# Designing a nanobody against a DUF3291 protein

An arginine stands among the hydrophobic and polar side chains of a helical surface on the target, a DUF3291 domain-containing protein from an Acidobacteriota bacterium. The binder is a nanobody with three variable loops, CDR1 to CDR3. All structures and binding outcomes here come from computation, not laboratory measurement.

Target sequence: MPKPNKWKFFKDADEAREYVVLLSYLPLKKFRTIPKFLRATSKIEKQLSESQGLIGYSLHAELLKKKFWTLSVWEDRKSLGAFVSHLPHRQTMIDLAYAMSQTKFTDWAVKGSDVPPDWDGAKRHMASE

Starting nanobody: QVQLQESGGGLVEAGGSLRLSCLGSGLTSSIYGVGWFRQAPGKEREFVASIFSDDGSTNYADSVKGRFTISRDNAKNTVYLQMSSLKPEDTAVYYCAGLLRSYQFVWGQGTQVTVSS

Co-folded model of the target and the binder:
């Protein structure tokens, strides 16, 4: 069974503060687009590492199901918004639009004491929306 | 909700020009970017051009650079693809897709472009 990648942290969470979690779900239509998607993911990881306000992130690839997930924690919605609206992320979404089926993105608030969020809990949260 | 509808396709001779339109309706303020794509018979849908709403920046596939121009008219909620110097290889169904601020895509139904030699 494939497992999510180990969390990569850039800042410690303050247990008393509130943070924003984003879960993104990116299902691909065909196996042959996986190499292109993974190359794009490497560029997005570089962008993440340079993004102001990022607390940490974890990736989960379900390769046999062609399902790709990203779970990230941000200081606030402004920081999250800046990441998603900058290159290369926004152009990557357009470039790969043809290759993806129904995508879904969900964000919510968590206390710092709940960082990092649990993967199973995050997926349940997305499913209930 | 947001809907997109392409128009402007047709039959044109090689070397000719066409302008495609992608008309948005509904909550169009939720559209963050628009991309044009095309799909030739028996081939995968491929990226052609894109434009983003916040700064107007554009991007083009190498195969169309210098021949196609994407532009936007916010008053009409319409994105255009001006196609010039058309080649038979440009024959395809052309689709517009909107990237919403929610990271979901909305697709139009497509418009046929046929370039005869």
């Amino acid at each position: 069974m494939p497992k999510p990648n180990k969390w990569k942290f850039f800042k410690d969470a303050d247990e008393a503060r509130e943070y924003v979690v984003l879960l993104s779900y990116l299902p691909l239509k065909k196996f042959r687009t996986i190499p292109k998607f993974l190359r794009a993911t490497s560029k997005i990881e570089k962008q993440l590492s340079e993004s102001q306000g990022l607390i940490g992130y974890s990736l989960h690839a379900e390769l046999l199901k062609k399902k790709f997930w990203t779970l990230s924690v941000w200081e606030d919605r402004k920081s999250l918004g800046a990441f998603v609206s900058h290159l290369p992320h926004r152009q990557t979404m357009i470039d790969l639009a043809y290759a993806m089926s129904q995508t879904k993105f969900t964000d919510w608030a968590v206390k710092g004491s709940d960082v990092p969020p649990d993967w199973d809990g995050a997926k349940r949260h997305m499913a209930s929306e | 909700q947001v809907q997109l509808q392409e128009s402007g396709g047709g039959l044109v001779e090689a070397g000719g020009s066409l302008r495609l339109s992608c008309l948005g309706s509904g909550l169009t303020s939720s559209i963050y970017g628009v991309g044009w794509f095309r799909q030739a018979p028996g081939k995968e849908r491929e990226f052609v051009a894109s434009i983003f709403s916040d700064d107007g920046s554009t991007n083009y596939a190498d195969s169309v650079k210098g021949r196609f121009t994407i532009s936007r008219d916010n008053a009409k909620n319409t994105v255009y693809l001006q196609m010039s110097s058309l080649k038979p290889e440009d024959t395809a169904v052309y689709y517009c897709a909107g990237l919403l601020r929610s990271y979901q895509f909305v697709w139009g139904q497509g418009t046929q472009v046929t370039v005869s030699s």

Numbering runs sequentially along each chain, without an antibody scheme. Residues belong to the binder unless marked as the target's. Each candidate is built from and compared with the working design, the best so far.

## Candidate 1

Problem: Tyr32 (CDR1) hydrogen-bonds to target Arg90 and the Ser85 backbone, while Tyr103 (CDR3) rests against target Val84, His89 and Phe105. Gly33 grazes target Ile94, and Asn59 (CDR2) meets target Gln91. What follows from Tyr32 to Phe, Gly33 to Ala, Asn59 to Asp and Tyr103 to Leu?

Solution: The set is predicted to impair binding greatly, leaving no reliable pose. Losing the Tyr32 hydroxyl may contribute, but no substitution is isolated.

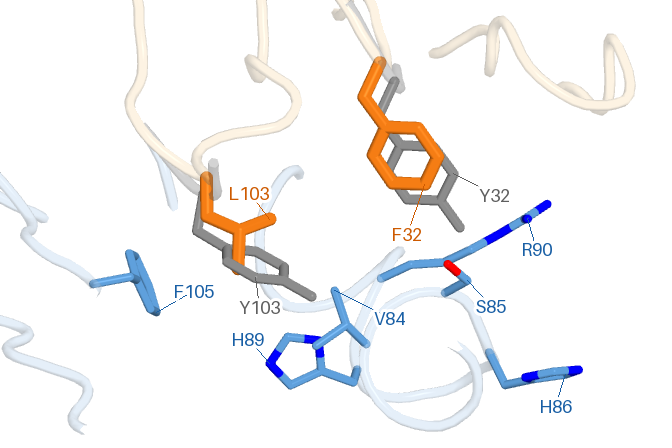
Tyr103 to Leu and Tyr32 to Phe near target Val84, His89 and Arg90, with old side chains gray, new ones orange and target residues blue. Here and below, any dashes link polar atoms that lie close in one sampled model; the discussion ignores those that don't recur across predictions.

## Candidate 2

Problem: Gly35 (CDR1) skims target Ile94, and Leu99 (CDR3) lies against target Met93 and Ile94. How do Gly35 to His, Leu99 to Trp and Tyr103 to Arg fare?

Solution: The calculation strongly disfavors them and finds no dependable placement. The added rings may crowd the target helix.

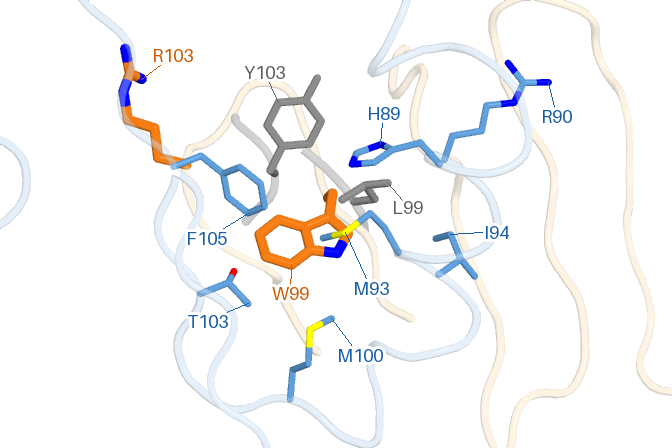
Tyr103 to Arg and Leu99 to Trp, overlaid on the earlier pose near target Met93, Ile94 and Phe105.

## Candidate 3

Problem: Ile31 (CDR1) and Leu100 (CDR3) make no lasting contact. Gln104 brushes target Thr103, to which the Tyr103 backbone hydrogen-bonds. What about Ile31 to Leu, Leu100 to Lys, Tyr103 to Gly and Gln104 to Asn?

Solution: The modelled interaction gets weaker. Gly103 keeps the backbone bond, but the ring's packing disappears, as does the bond from Tyr32 to target Arg90. Which substitution is responsible is unclear.

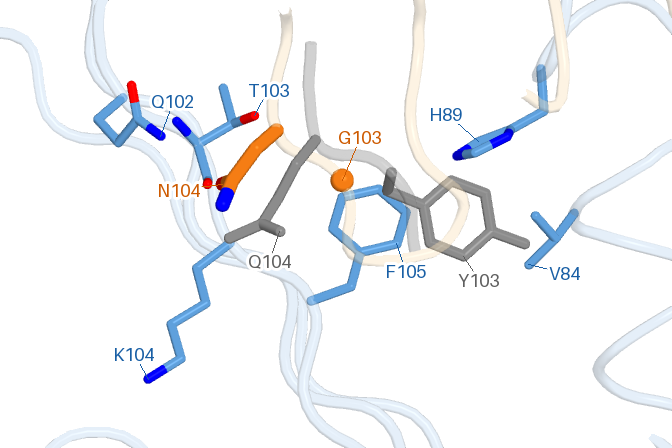
Tyr103 to Gly and Gln104 to Asn beside target Val84, Thr103 and Phe105.

## Candidate 4

Problem: Phe52 (CDR2) nestles against target Arg90, Gln91 and Ile94. What does Phe52 to Tyr do?

Solution: It is predicted to be very harmful, and the pose becomes uncertain. The added hydroxyl may lack room in this arrangement.

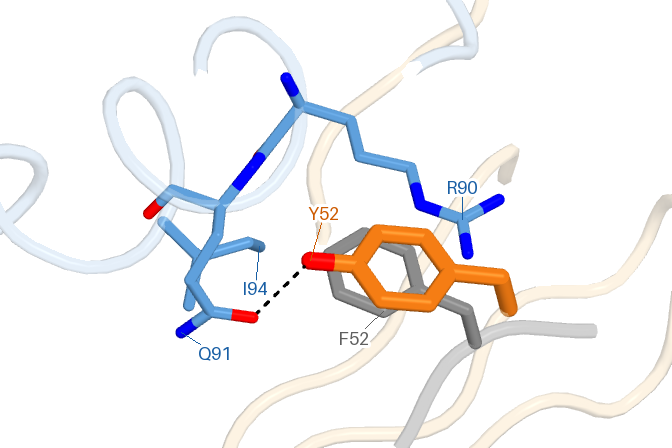
Phe52 to Tyr beside target Arg90, Gln91 and Ile94.

## Candidate 5

Problem: The binder's Phe105 (CDR3) contacts target Met93, Ala97 and Met100. What happens when Phe105 to Tyr joins Tyr32 to Phe and Gly35 to His?

Solution: Predicted binding falls sharply, with no trustworthy pose. A hydroxyl may suit that hydrophobic patch poorly, though both companion substitutions also appeared in earlier losses.

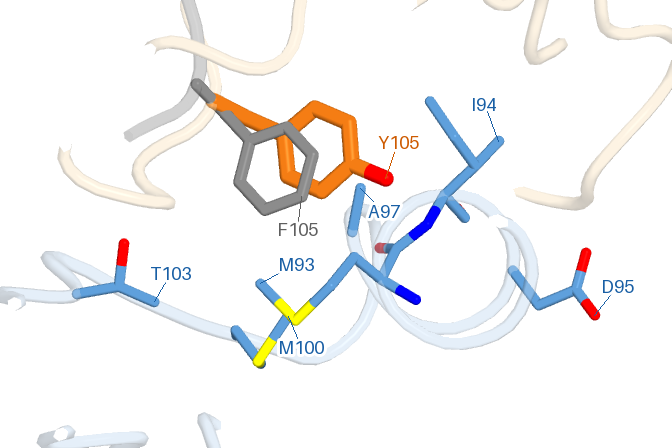
Phe105 to Tyr, overlaid on the earlier pose near target Met93, Ala97 and Met100.

## Candidate 6

Problem: Asp55 (CDR2) forms a salt bridge with target Arg90. What is the effect of Asp55 to Val?

Solution: This is predicted to impair binding. Valine only grazes the arginine, and a new contact between framework Glu44 and target Lys30 apparently cannot replace the charge pair. The working design is still the starting nanobody.

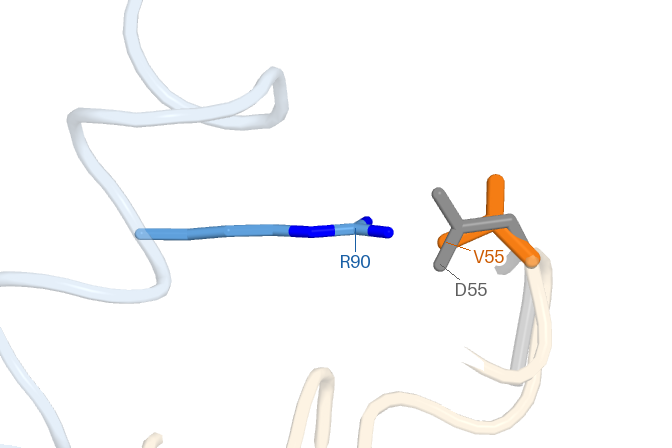
Asp55 to Val near target Arg90, with the old binder overlaid on the new pose.

## Candidate 7

Problem: The Tyr103 ring lies on target Val84, His89 and Phe105. How does Tyr103 to Gly fare alone?

Solution: It is predicted to improve binding and enters the working design. The backbone bond to target Thr103 survives, and Ser102 gains a backbone-to-backbone hydrogen bond with target Phe105, although Tyr32 loses its hydrogen bonds. Glycine probably lets CDR3 settle against the target strand. Candidate 3's other substitutions apparently masked this benefit.

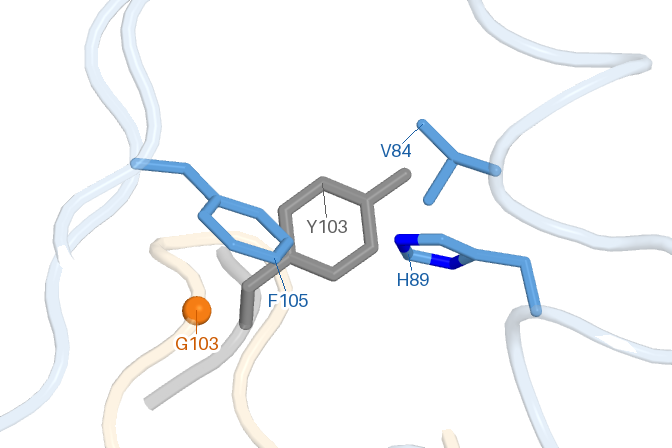
Tyr103 to Gly beside target Val84, His89 and Phe105.

## Candidate 8

Problem: Gln104 now lightly touches target Thr103 and Lys104. What comes of Gln104 to Asn?

Solution: The calculation disfavors it, so Gln104 stays. Asparagine hydrogen-bonds to the backbone of target Lys104 and Phe105, but Ser102 loses its backbone bond. The shorter amide may compete for the same strand edge.

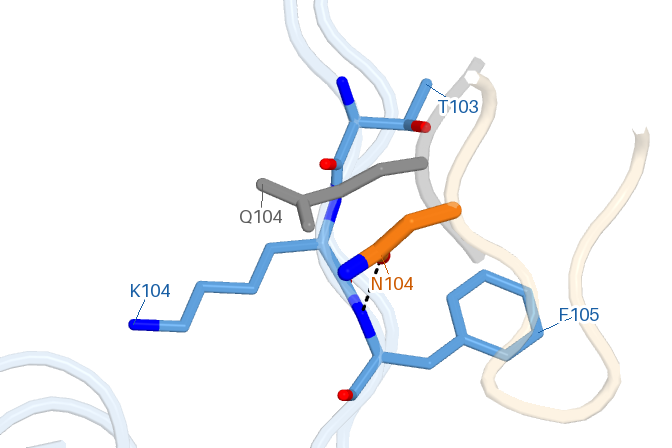
Gln104 to Asn beside target Thr103, Lys104 and Phe105.

## Candidate 9

Problem: Phe52 contacts target Arg90, Gln91 and Ile94, Ser102 bonds to the target strand, Gln104 grazes it, and Leu100 has no steady partner. What results from Phe52 to Tyr, Leu100 to Lys, Ser102 to Thr and Gln104 to Gly?

Solution: The modelled interaction gets stronger, and all four are kept. The pose shifts, leaving Tyr52 against target Arg90 and Thr102 lightly touching target Leu22, Val84, Phe105 and Asp107. Asn59 replaces Ser50 in hydrogen-bonding to target Gln91, and Glu44 trades target Arg32 for Lys29. The shift may accommodate the tyrosine disfavored in candidate 4, but no single substitution can be credited.

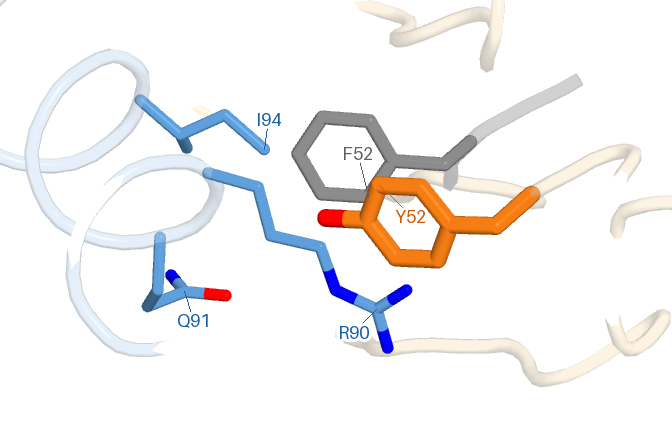
Phe52 to Tyr with target Arg90, Gln91 and Ile94.

## Candidate 10

Problem: Thr28 (CDR1) has no steady partner, while Ser50 (CDR2) and Leu99 just reach target Ile94. What do Thr28 to Ile, Ser50 to Leu and Leu99 to Met bring?

Solution: The trio is predicted to be helpful and is carried forward. Met99 fits against target Arg90, Met93 and Ile94, and Tyr32 hydrogen-bonds to the target Val84 backbone. Ile28 and Leu50 add no new contacts, so methionine's flexible reach is a plausible but unproven cause.

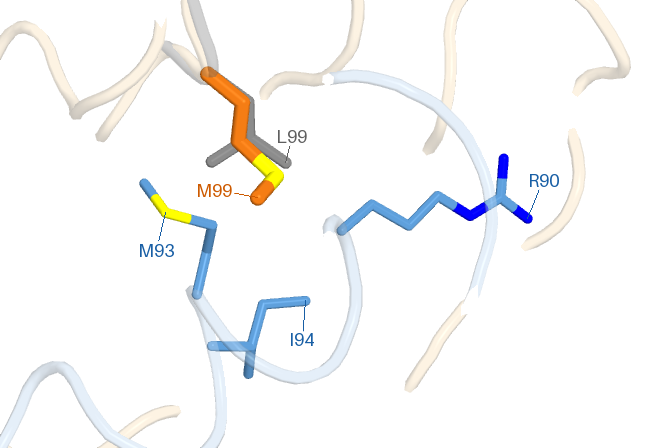
Leu99 to Met beside target Arg90, Met93 and Ile94.

## Candidate 11

Problem: Tyr52 leans on target Arg90, Asn59 bonds to target Gln91, and Thr102 now rests on target Asp107. How do Tyr52 to Trp, Asn59 to Phe and Thr102 to Ala compare?

Solution: They are strongly disfavored by the calculation, and no convincing pose emerges. Phenylalanine cannot supply asparagine's hydrogen bond, and the larger rings may crowd CDR2.

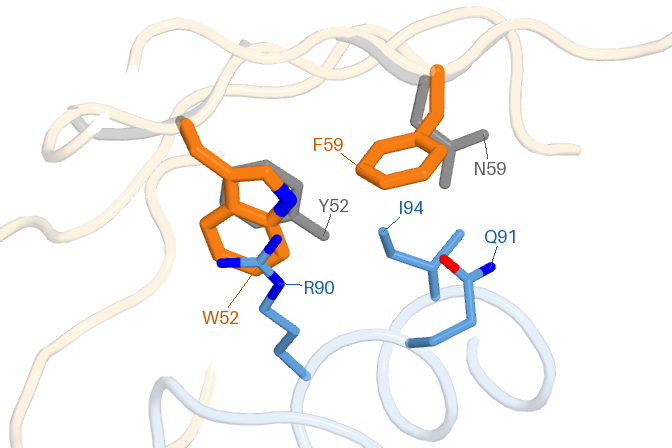
Tyr52 to Trp and Asn59 to Phe, overlaid on the earlier pose near target Arg90 and Gln91.

## Candidate 12

Problem: Tyr52 and Asn59 engage target Arg90 and Gln91, while Gly103 skims target Val84, Met93 and Phe105. What follows from Tyr52 to Asp, Asn59 to Val and Gly103 to Phe?

Solution: The modelled interaction gets much weaker. The binder moves elsewhere, putting Val59 on target Phe31 and Leu64, and Phe103 on target Thr41 and Leu59. These contacts probably reflect losing the original fit.

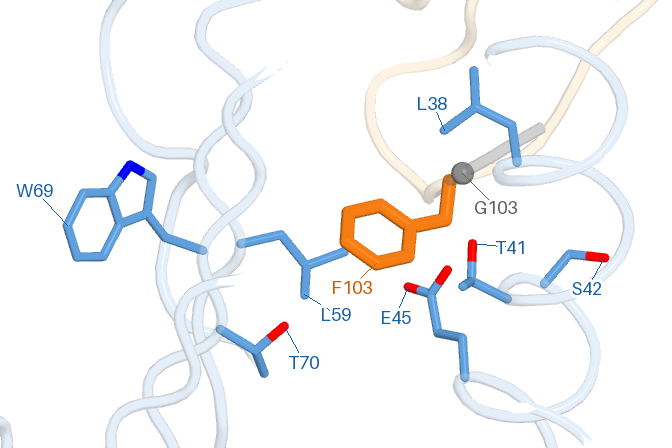
Gly103 to Phe near target Thr41 and Leu59, with the old binder overlaid on the new pose.

## Candidate 13

Problem: Phe105 sits against target Met93, Gly103 lies close by, and Tyr52 covers target Arg90. What about Tyr52 to Phe, Gly103 to Glu and Phe105 to Pro?

Solution: These are predicted to be very harmful, with the placement unresolved. Phenylalanine served at position 52 earlier, so suspicion falls on CDR3, where glutamate adds charge and proline constrains the backbone.

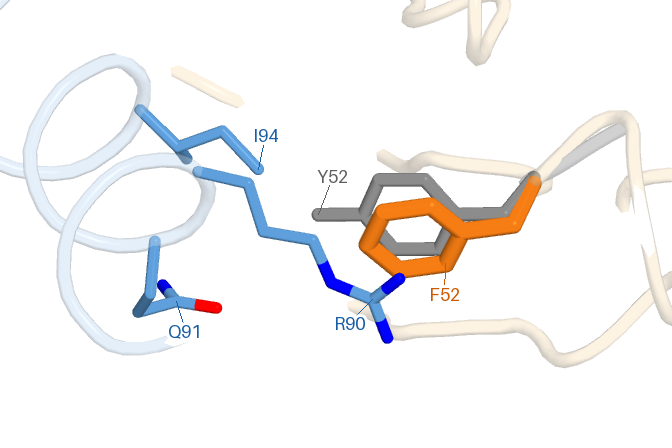
Tyr52 to Phe, overlaid on the earlier pose near target Arg90, Gln91 and Ile94.

## Candidate 14

Problem: Tyr32 contacts target Val84, Ser85 and Arg90, the last shared with Tyr52. Leu50 brushes target Ile94, and Arg101 (CDR3) skims target Leu80, Gly81, Val84 and Ser85. How do Tyr32 to Glu, Leu50 to Gln, Tyr52 to Lys and Arg101 to Gly fare?

Solution: Predicted binding drops steeply, and no credible pose remains. Both rings around target Arg90 are gone, and Lys52 may repel it, though the effects cannot be separated.

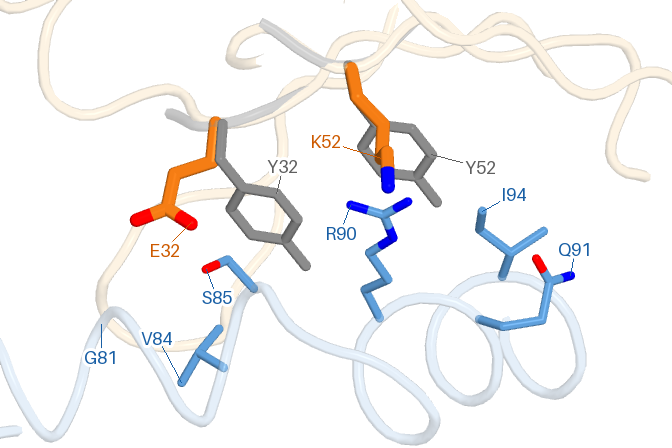
Tyr32 to Glu and Tyr52 to Lys, overlaid on the earlier pose near target Val84, Ser85 and Arg90.

## Candidate 15

Problem: Met99 spans target Arg90, Met93 and Ile94. What does Met99 to Ile do?

Solution: It is predicted to impair binding greatly and is discarded. Isoleucine packs only against target Met93, and a regained salt bridge from Asp55 to target Arg90 does not compensate. The shorter side chain, branched near the backbone, probably cannot follow the helix surface.

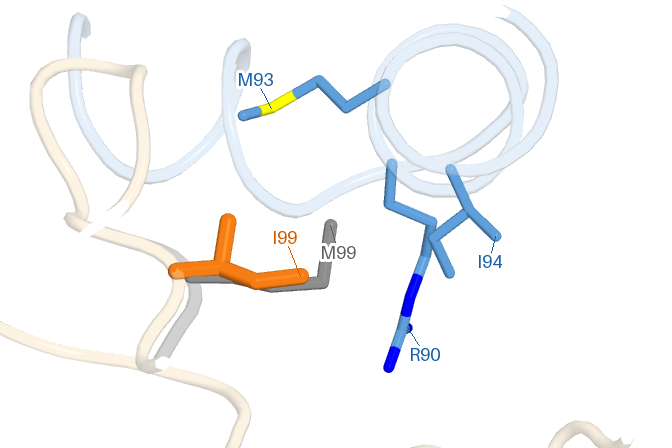
Met99 to Ile beside target Arg90, Met93 and Ile94.

## What this target wants

Candidate 10 is the best overall, with a confidently modelled interface and far better predicted binding than the start. It carries Ile28, Leu50, Tyr52, Met99, Lys100, Thr102, Gly103 and Gly104.

Final nanobody: QVQLQESGGGLVEAGGSLRLSCLGSGLISSIYGVGWFRQAPGKEREFVALIYSDDGSTNYADSVKGRFTISRDNAKNTVYLQMSSLKPEDTAVYYCAGMKRTGGFVWGQGTQVTVSS

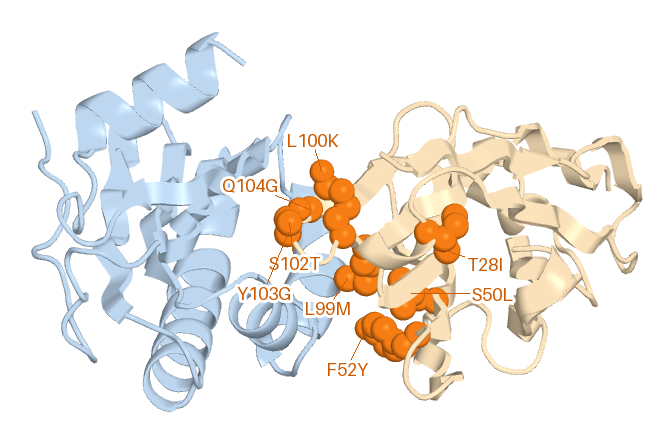
The final complex, with the target pale blue, the binder pale orange and side chains that differ from the start as orange spheres.

The predictions favor aromatic rings at 32 and 52 against target Arg90, with Tyr32 also bonding to the target backbone. Target Met93, Ile94 and Ala97 suit hydrophobic partners: flexible Met99, Phe105 and framework Phe37 and Phe47. Polar support comes from Asn59 at target Gln91 and Glu44 at target Lys29. Near the target strand, the calculations favor a compact CDR3, with glycine at 103 and, less certainly, Thr102 and Gly104.

They disfavor isoleucine at 99 and, in the earlier pose, valine at 55 and asparagine at 104. Bulk at 35 or 103 and charge at 32 or 52 also look risky, although those substitutions were tested only in combinations.